The target is a class I SAM-dependent methyltransferase.

Target sequence: MSQSQKNSAAPNEKLSFLESLARDVALVLKSLGGSAHQNVVIDCVAAMKRNRGEPVAPDLRNAVVEAFERYSQWFTRPFGEGSMRWALIAEPG

Starting nanobody, numbered sequentially along the chain: QLQLVESGGGLVQAGGSMRLSCAASRNIRLDVVGWHRQAPGKQRELVAKIFFSIPYYADSVKGRFTISRDNTKNTVYLQMNSLKVEDTAVYYCAAESVPTIQRYWGQGTQVTVSS

In silico complex, binder last:
Amino acid sequence: MSQSQKNSAAPNEKLSFLESLARDVALVLKSLGGSAHQNVVIDCVAAMKRNRGEPVAPDLRNAVVEAFERYSQWFTRPFGEGSMRWALIAEPG
Amino acid sequence: QLQLVESGGGLVQAGGSMRLSCAASRNIRLDVVGWHRQAPGKQRELVAKIFFSIPYYADSVKGRFTISRDNTKNTVYLQMNSLKVEDTAVYYCAAESVPTIQRYWGQGTQVTVSS
């Protein structure tokens, strides 16, 4: 139990981080006209973080993809599972 | 390749206002665009920058300066209110392209605040 907390963020902290990231991703998609390739989104989120003075973690790509997948109420793959393009289908509250 | 042209600088009394403009030679939708300033004998410092609709301000200007953009005109503005003598500097427009980290600078415009 305690070892898993030493090696990774607690589940609540990861969910809070992931939701915050998903909100940034949604803002990026909205700013880009509603859809974009995930690599463009990743680069824009990194720029947003640098602009705010926040660190850009090495695993940002994986985190952004996870945010897309976990927040399917906000995001979809308009061209199917093989595509790296994502679209905003609802704005976060 | 991106060219940036500043305008709007000049002489103003302390307590006054001034607006700077930075016109870009191409669409800057995917650029972090902002203003830096350099006073005599000092290092160039960030004043404000904007990416999409999200601004960032140096603490020394927060609440007094407002950065904004008009993407239809490829232009970024710096509205400077409640000006102080210590705001006297050459103000430079700068843009940093996403996804590459290529930075472009304008020629600078002088802002002089007299007491």
């Amino acid at each position: 139990m305690s070892q898993s907390q030493k090696n990774s963020a607690a589940p609540n902290e990861k969910l809070s981080f992931l939701e915050s990231l998903a909100r940034d991703v949604a803002l990026v998609l909205k700013s880009l006209g509603g859809s974009a390739h995930q690599n463009v989104v990743i680069d824009c989120v990194a720029a947003m973080k640098r602009n705010r003075g926040e660190p850009v973690a090495p695993d940002l790509r994986n985190a952004v993809v996870e945010a897309f997948e976990r927040y399917s109420q906000w995001f979809t793959r308009p061209f199917g599972e093989g595509s790296m393009r994502w679209a905003l289908i609802a704005e976060p509250g | 390749q991106l060219q940036l042209v500043e305008s709007g600088g000049g002489l103003v009394q302390a307590g006054g206002s001034m607006r700077l403009s930075c016109a870009a030679s191409r669409n800057i939708r995917l650029d972090v665009v902002g203003w830096h300033r350099q006073a005599p004998g000092k290092q160039r410092e960030l004043v404000a920058k904007i990416f999409f609709s999200i601004p960032y301000y140096a603490d020394s200007v927060k609440g007094r300066f407002t950065i904004s953009r008009d993407n239809t005109k490829n232009t970024v503005y710096l509205q400077m209110n409640s000006l102080k003598v210590e705001d006297t500097a050459v103000y430079y427009c700068a843009a940093e392209s996403v996804p590459t980290i290529q930075r472009y600078w304008g020629q600078g415009t002088q802002v002089t605040v007299s007491s």

All structures and effects on binding described here come from computed models of the complex, not from measurements.

## Candidate 1: Phe52→Thr

The binder's Phe52, in CDR2, rests against target residues Val28, Ser31, Leu32 and Cys44. What happens when it becomes threonine?

Predicted affinity is far lower, and the starting sequence remains the working design. The binder can no longer be placed reliably on the target. A small polar side chain probably covers too little of this largely nonpolar helical surface.

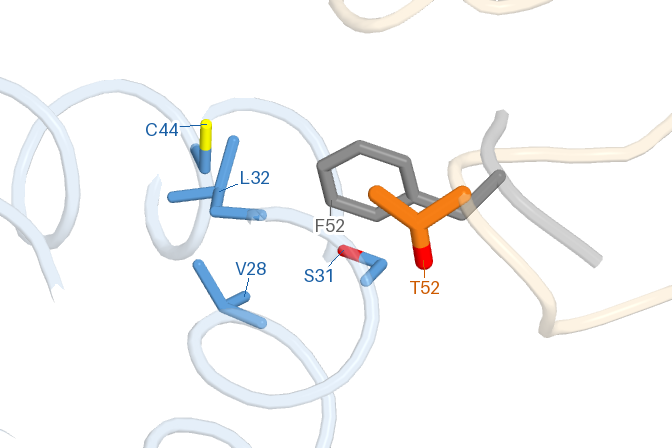
Phe52→Thr, with the old side chain in gray, the new one in orange, and target residues Val28, Ser31, Leu32 and Cys44 in blue. The close-ups each come from a single predicted structure, whose polar contacts are dashed; a bond that most other predictions lack is treated as absent in the text.

## Candidate 2: Val98→Arg

In the binder's CDR3, Val98 lies against the target's Asp43 and Cys44. How does arginine fare here?

This candidate is expected to be a much weaker binder and is dropped. No dependable model of the complex emerges. Arginine could in principle pair with Asp43, but it may be too long for the space valine occupies.

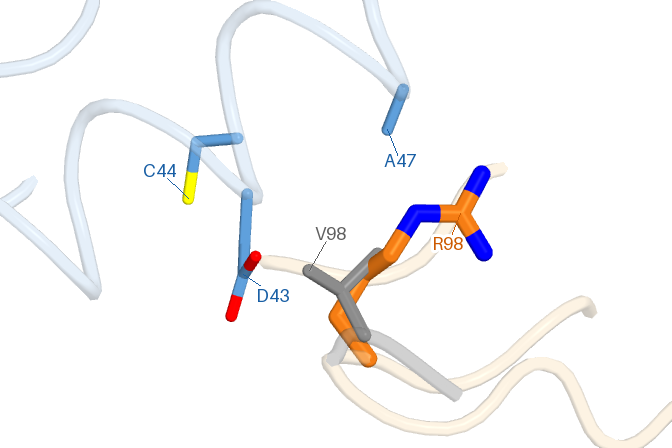
Val98→Arg beside target residues Asp43, Cys44 and Ala47.

## Candidate 3: Phe52→Leu

What if the binder's Phe52, in contact with the target's Val28, Ser31, Leu32 and Cys44, becomes leucine?

Predicted affinity increases, and Leu52 enters the working design. Leucine keeps only the Val28 and Ser31 contacts, while binder Val98 trades target Cys44 for Ala47. Leucine may preserve enough nonpolar cover while letting the loops settle differently.

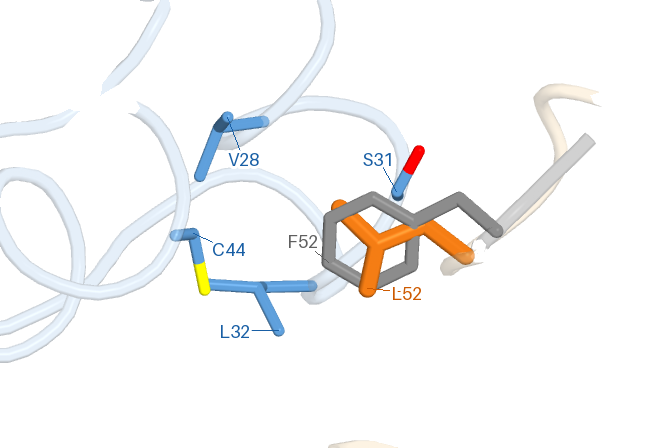
Phe52→Leu with target residues Val28, Ser31, Leu32 and Cys44.

## Candidate 4: Tyr56→Trp

Tyr56 of the binder's CDR2 leans on the target's Asn51. What does tryptophan do in its place?

Predicted affinity decreases sharply, so tyrosine stays. The binder's position becomes uncertain, perhaps because the larger ring system cannot fit beside the target helix.

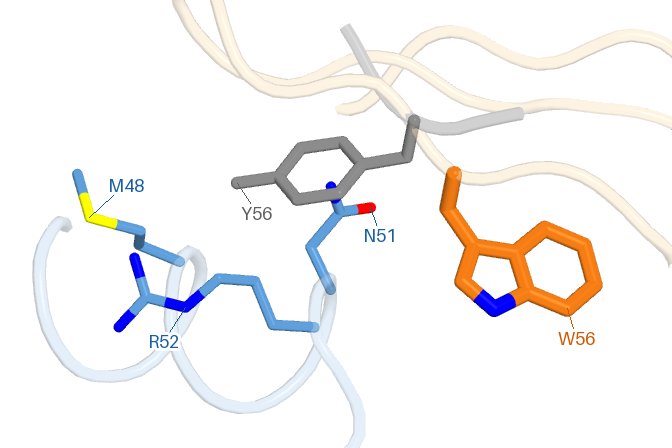
Tyr56→Trp near target residues Met48, Asn51 and Arg52.

## Candidate 5: Arg29→Tyr

The binder's Arg29, in CDR1, touches the target's Leu32. How does a mutation to tyrosine turn out?

The result is expected to be a far weaker binder, and Arg29 is kept. The prediction yields no trustworthy arrangement of the two proteins. A rigid ring may be a poor substitute for arginine's flexible reach and hydrogen-bond donors.

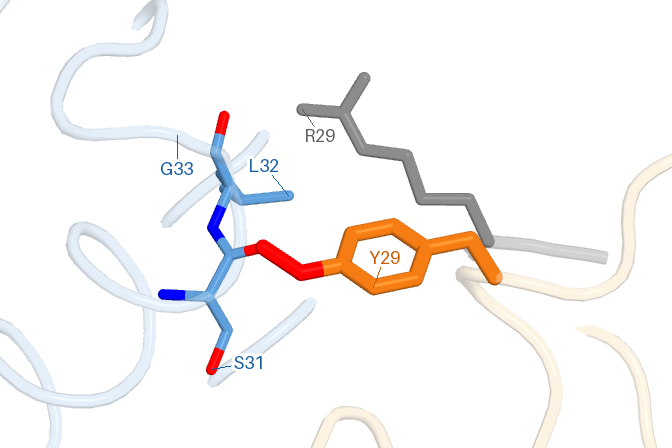
Arg29→Tyr alongside target residues Ser31, Leu32 and Gly33.

## Candidate 6: Ile101→Arg

Ile101, in the binder's CDR3, makes no consistent contact with the target. What follows from placing arginine there?

Predicted affinity is much higher, and Arg101 joins Leu52 in the working design. The new side chain lies against the target's Arg50, while binder Ile54 loses contact with target Met48. Two nearby positive charges would normally repel. Arginines can stack their flat guanidinium groups, which may help here, but the contacts alone do not explain so large a gain.

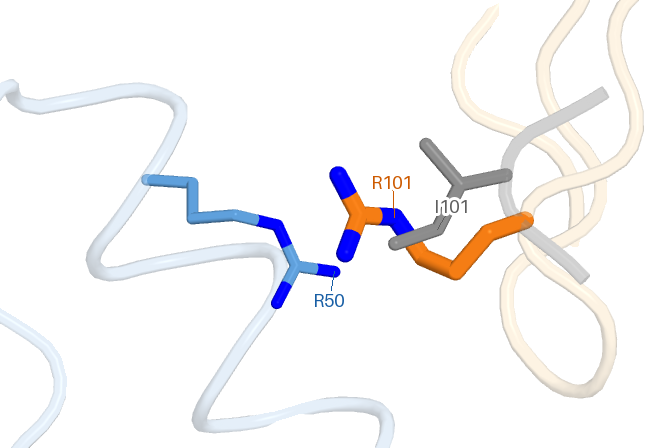
Ile101→Arg and the target's Arg50.

## Candidate 7: Arg29→Ser + Leu30→Pro

The binder's Arg29 now hydrogen-bonds to the backbone of target Leu32, and its CDR1 neighbor Leu30 grazes target Leu32 and Cys44. What happens when they become serine and proline?

Predicted affinity decreases greatly, and neither mutation is kept. Neither new residue holds a contact with the target. Serine is probably too short for the hydrogen bond and proline may reshape the loop, but their effects cannot be separated.

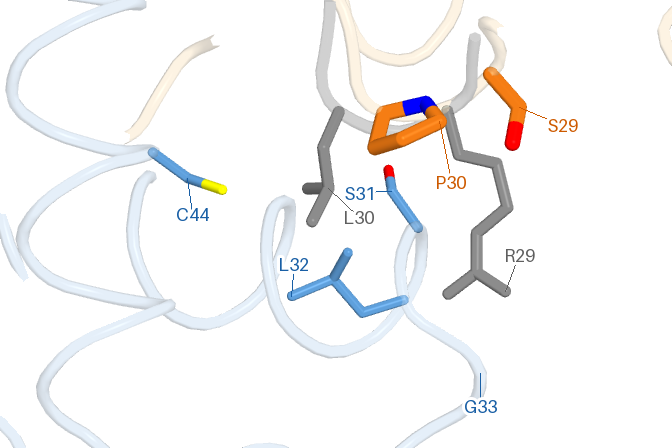
Arg29→Ser + Leu30→Pro with target residues Ser31, Leu32, Gly33 and Cys44.

## Candidate 8: Glu96→Leu

Glu96 in the binder's CDR3 only brushes the target's Arg50. What is the effect of leucine here?

This variant is expected to be a much weaker binder and is set aside. Leu96 makes no lasting target contact, and binder Arg101 no longer rests on Arg50. Glutamate's negative charge may be what makes the close approach of the two arginines tolerable.

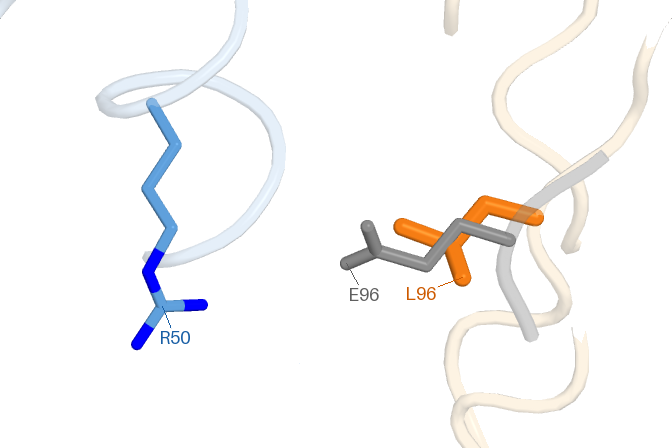
Glu96→Leu shown with the target's Arg50.

## Candidate 9: Glu96→Tyr

And if the binder's Glu96, at the fringe of target Arg50, becomes tyrosine?

Predicted affinity is again far lower, so Glu96 stays. Tyr96 finds no steady partner, and binder Arg101 leaves Arg50. New contacts from binder Leu30 to target Leu32 and binder Leu52 to target Met48 do not compensate. Both uncharged replacements disrupt the arginine pairing, which supports a charge-balancing role for glutamate.

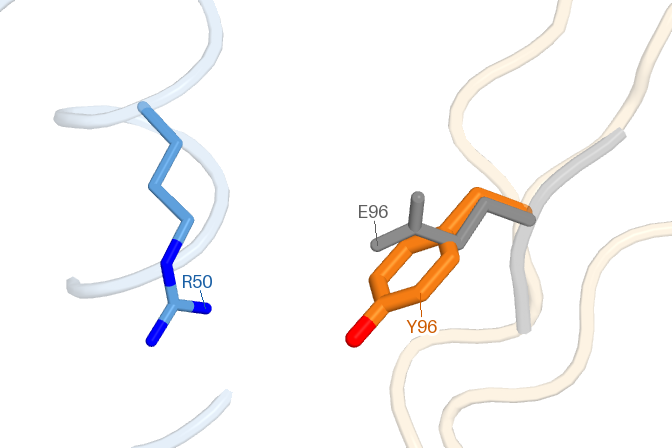
Glu96→Tyr shown with the target's Arg50.

## Candidate 10: Tyr56→Phe

In the working design, Tyr56 lightly touches the target's Asn51. What comes of removing its hydroxyl by mutation to phenylalanine?

Predicted affinity decreases, and tyrosine is retained. Phe56 sits against target Asn51 and Arg52, and binder Arg29, Leu30 and Leu52 also gain contacts. However, binder Lys49 loses its hydrogen bond to Asn51, suggesting that the hydroxyl helps organize this polar patch.

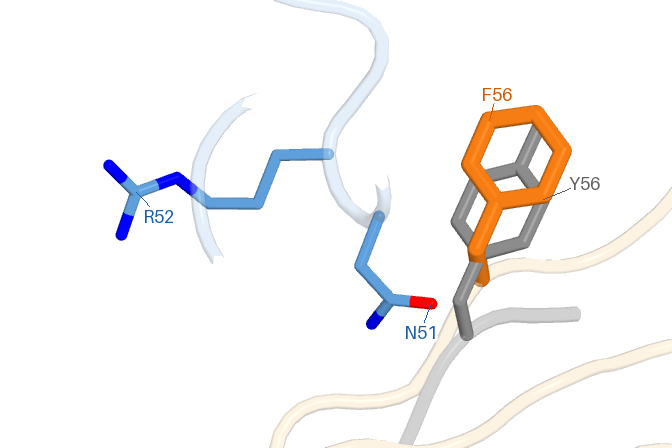
Tyr56→Phe next to target residues Asn51 and Arg52.

## Candidate 11: Phe51→Tyr + Arg101→Tyr

The binder's Phe51, in CDR2, covers target Cys44, Ala47 and Met48, while its Arg101 meets target Arg50. How does tyrosine at both positions fare?

The pair is expected to make a much weaker binder and is not carried forward. Tyr51 keeps Ala47 and Met48 but loses Cys44, and Tyr101 touches Ala47 and Arg50. Amid some gains elsewhere, binder Leu52 loses target Ser31 and binder Val98 loses target Asp43. A hydroxyl on a nonpolar patch could be costly, as could removing the arginine, but neither mutation is tested alone.

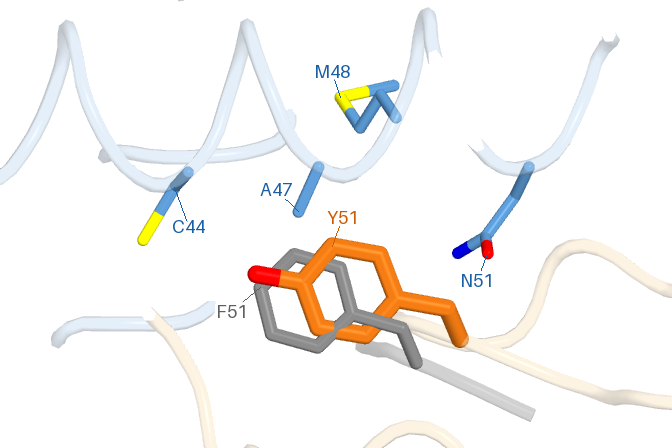
Phe51→Tyr with target residues Cys44, Ala47, Met48 and Asn51.

## Candidate 12: Leu52→Met

The binder's Leu52 contacts target Val28 and Ser31. What does methionine change?

Predicted affinity is much lower, leaving Leu52 in place. Met52 additionally reaches target Leu32 and Cys44, and binder Leu30 gains contact with Leu32. Target Asn51 gains a backbone hydrogen bond with binder Ile54 but loses its bond to binder Lys49. That loss, or the cost of ordering a flexible side chain, may outweigh the wider contact.

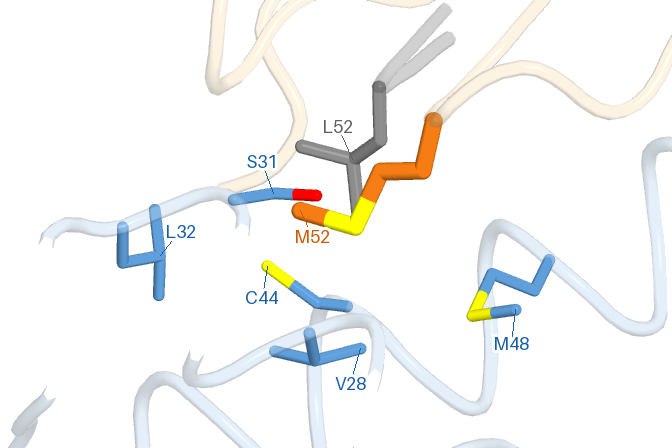
Leu52→Met among target residues Val28, Ser31, Leu32, Cys44 and Met48.

## Candidate 13: Lys49→Thr

Lys49 in the binder's CDR2 both lies against the target's Asn51 and hydrogen-bonds to it. What happens with threonine?

The candidate is expected to be a weaker binder, so lysine remains. Thr49 still forms a hydrogen bond to Asn51 but no longer packs against it. Lysine's long carbon chain therefore seems to contribute alongside its polar tip.

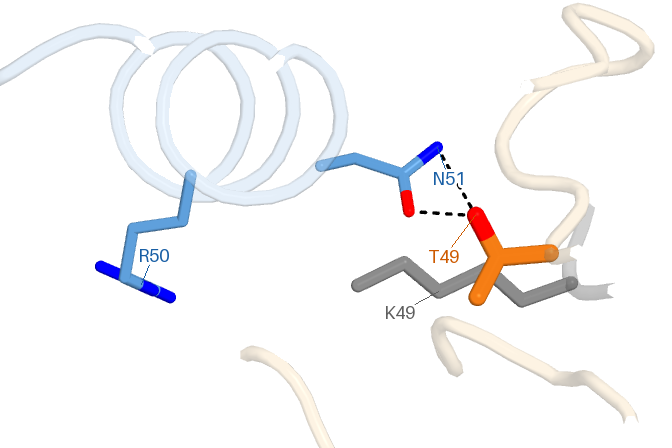
Lys49→Thr near target residues Arg50 and Asn51.

## Candidate 14: Arg101→Glu

The binder's Arg101 sits against the like-charged Arg50 of the target. What does reversing its charge with glutamate do?

Predicted affinity decreases steeply, and Arg101 is kept. Although a salt bridge looks plausible on paper, the model finds no convincing placement for the binder. One possibility is that a second acid near binder Glu96 unsettles CDR3.

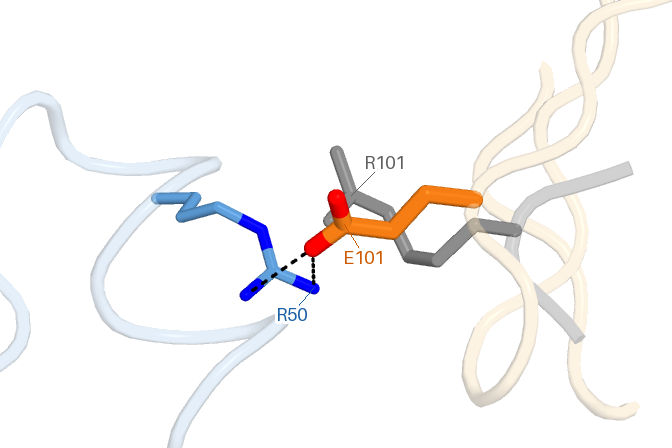
Arg101→Glu and the target's Arg50.

## Candidate 15: Phe51→Ile

How does isoleucine compare with the binder's Phe51, which rests on target Cys44, Ala47 and Met48?

Predicted affinity is far lower, and the working design is unchanged. Ile51 touches target Ala47, Met48 and Asn51 but not Cys44, and binder Ile54 regains Met48. The contacts do not clearly account for the drop, though branching close to the backbone may fit this loop poorly.

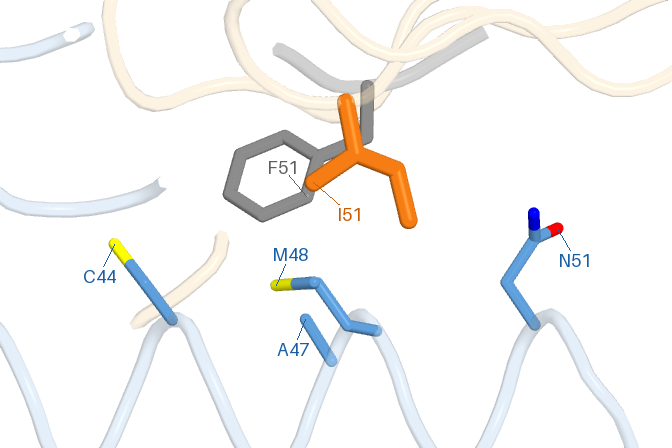
Phe51→Ile with target residues Cys44, Ala47, Met48 and Asn51.

## Candidate 16: Phe51→Leu + Leu52→Phe

The binder's Phe51 contacts target Cys44, Ala47 and Met48, and its Leu52 contacts target Val28 and Ser31. What if the two side chains trade places?

Predicted affinity is higher, and both mutations enter the working design. Leu51 holds Ala47 and Met48, while Phe52 spans target Val28, Ser31, Leu32 and Cys44. Binder Leu30 also settles against Leu32. Since leucine was favored at 52 when Phe51 was present, these neighbors may work best with one ring and one leucine between them. Neither mutation can be credited alone.

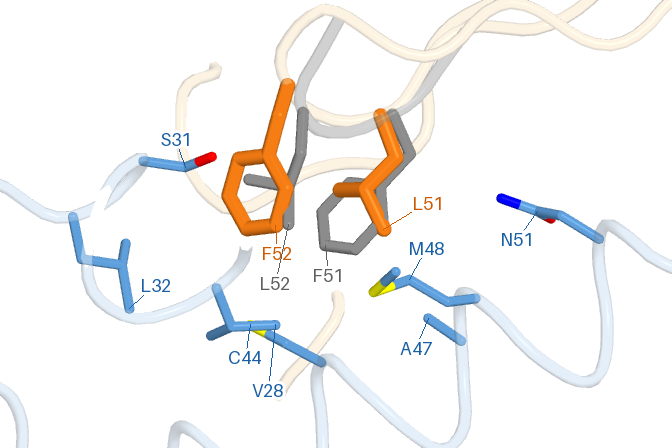
Phe51→Leu + Leu52→Phe with target residues Val28, Ser31, Leu32, Cys44, Ala47, Met48 and Asn51.

## What the predictions favor

Candidate 16 is the best design overall, with much higher predicted affinity than the start. Because position 52 returns to phenylalanine, its net mutations are Phe51→Leu + Ile101→Arg.

Final sequence: QLQLVESGGGLVQAGGSMRLSCAASRNIRLDVVGWHRQAPGKQRELVAKILFSIPYYADSVKGRFTISRDNTKNTVYLQMNSLKVEDTAVYYCAAESVPTRQRYWGQGTQVTVSS

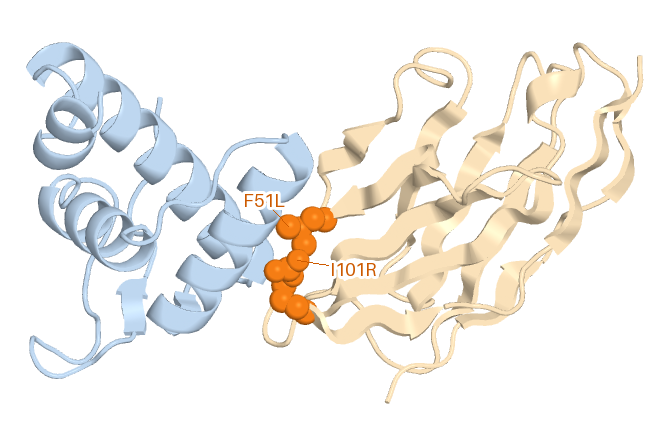
The final complex, with the target in pale blue, the binder in pale orange, and the side chains from Phe51→Leu + Ile101→Arg as orange spheres.

The predictions favor nonpolar side chains at binder positions 51 and 52, ideally leucine followed by phenylalanine, over the target's helical patch of Val28, Leu32, Cys44, Ala47 and Met48. Binder Leu30, Ile54 and a compact Val98 extend this packing.

Around that patch, they favor long polar side chains: binder Arg29 bonding to the backbone of target Leu32, and binder Lys49 bonding to target Asn51 with binder Tyr56 alongside. At target Arg50, they prefer binder Arg101 accompanied by the acidic Glu96.

They disfavor isoleucine at binder position 51, threonine or methionine at 52, tyrosine at 29, threonine at 49, other aromatic rings at 56, arginine at 98, glutamate at 101 and loss of the acid at 96. On this target, neither added contacts nor an apparently complementary charge guarantees higher predicted affinity.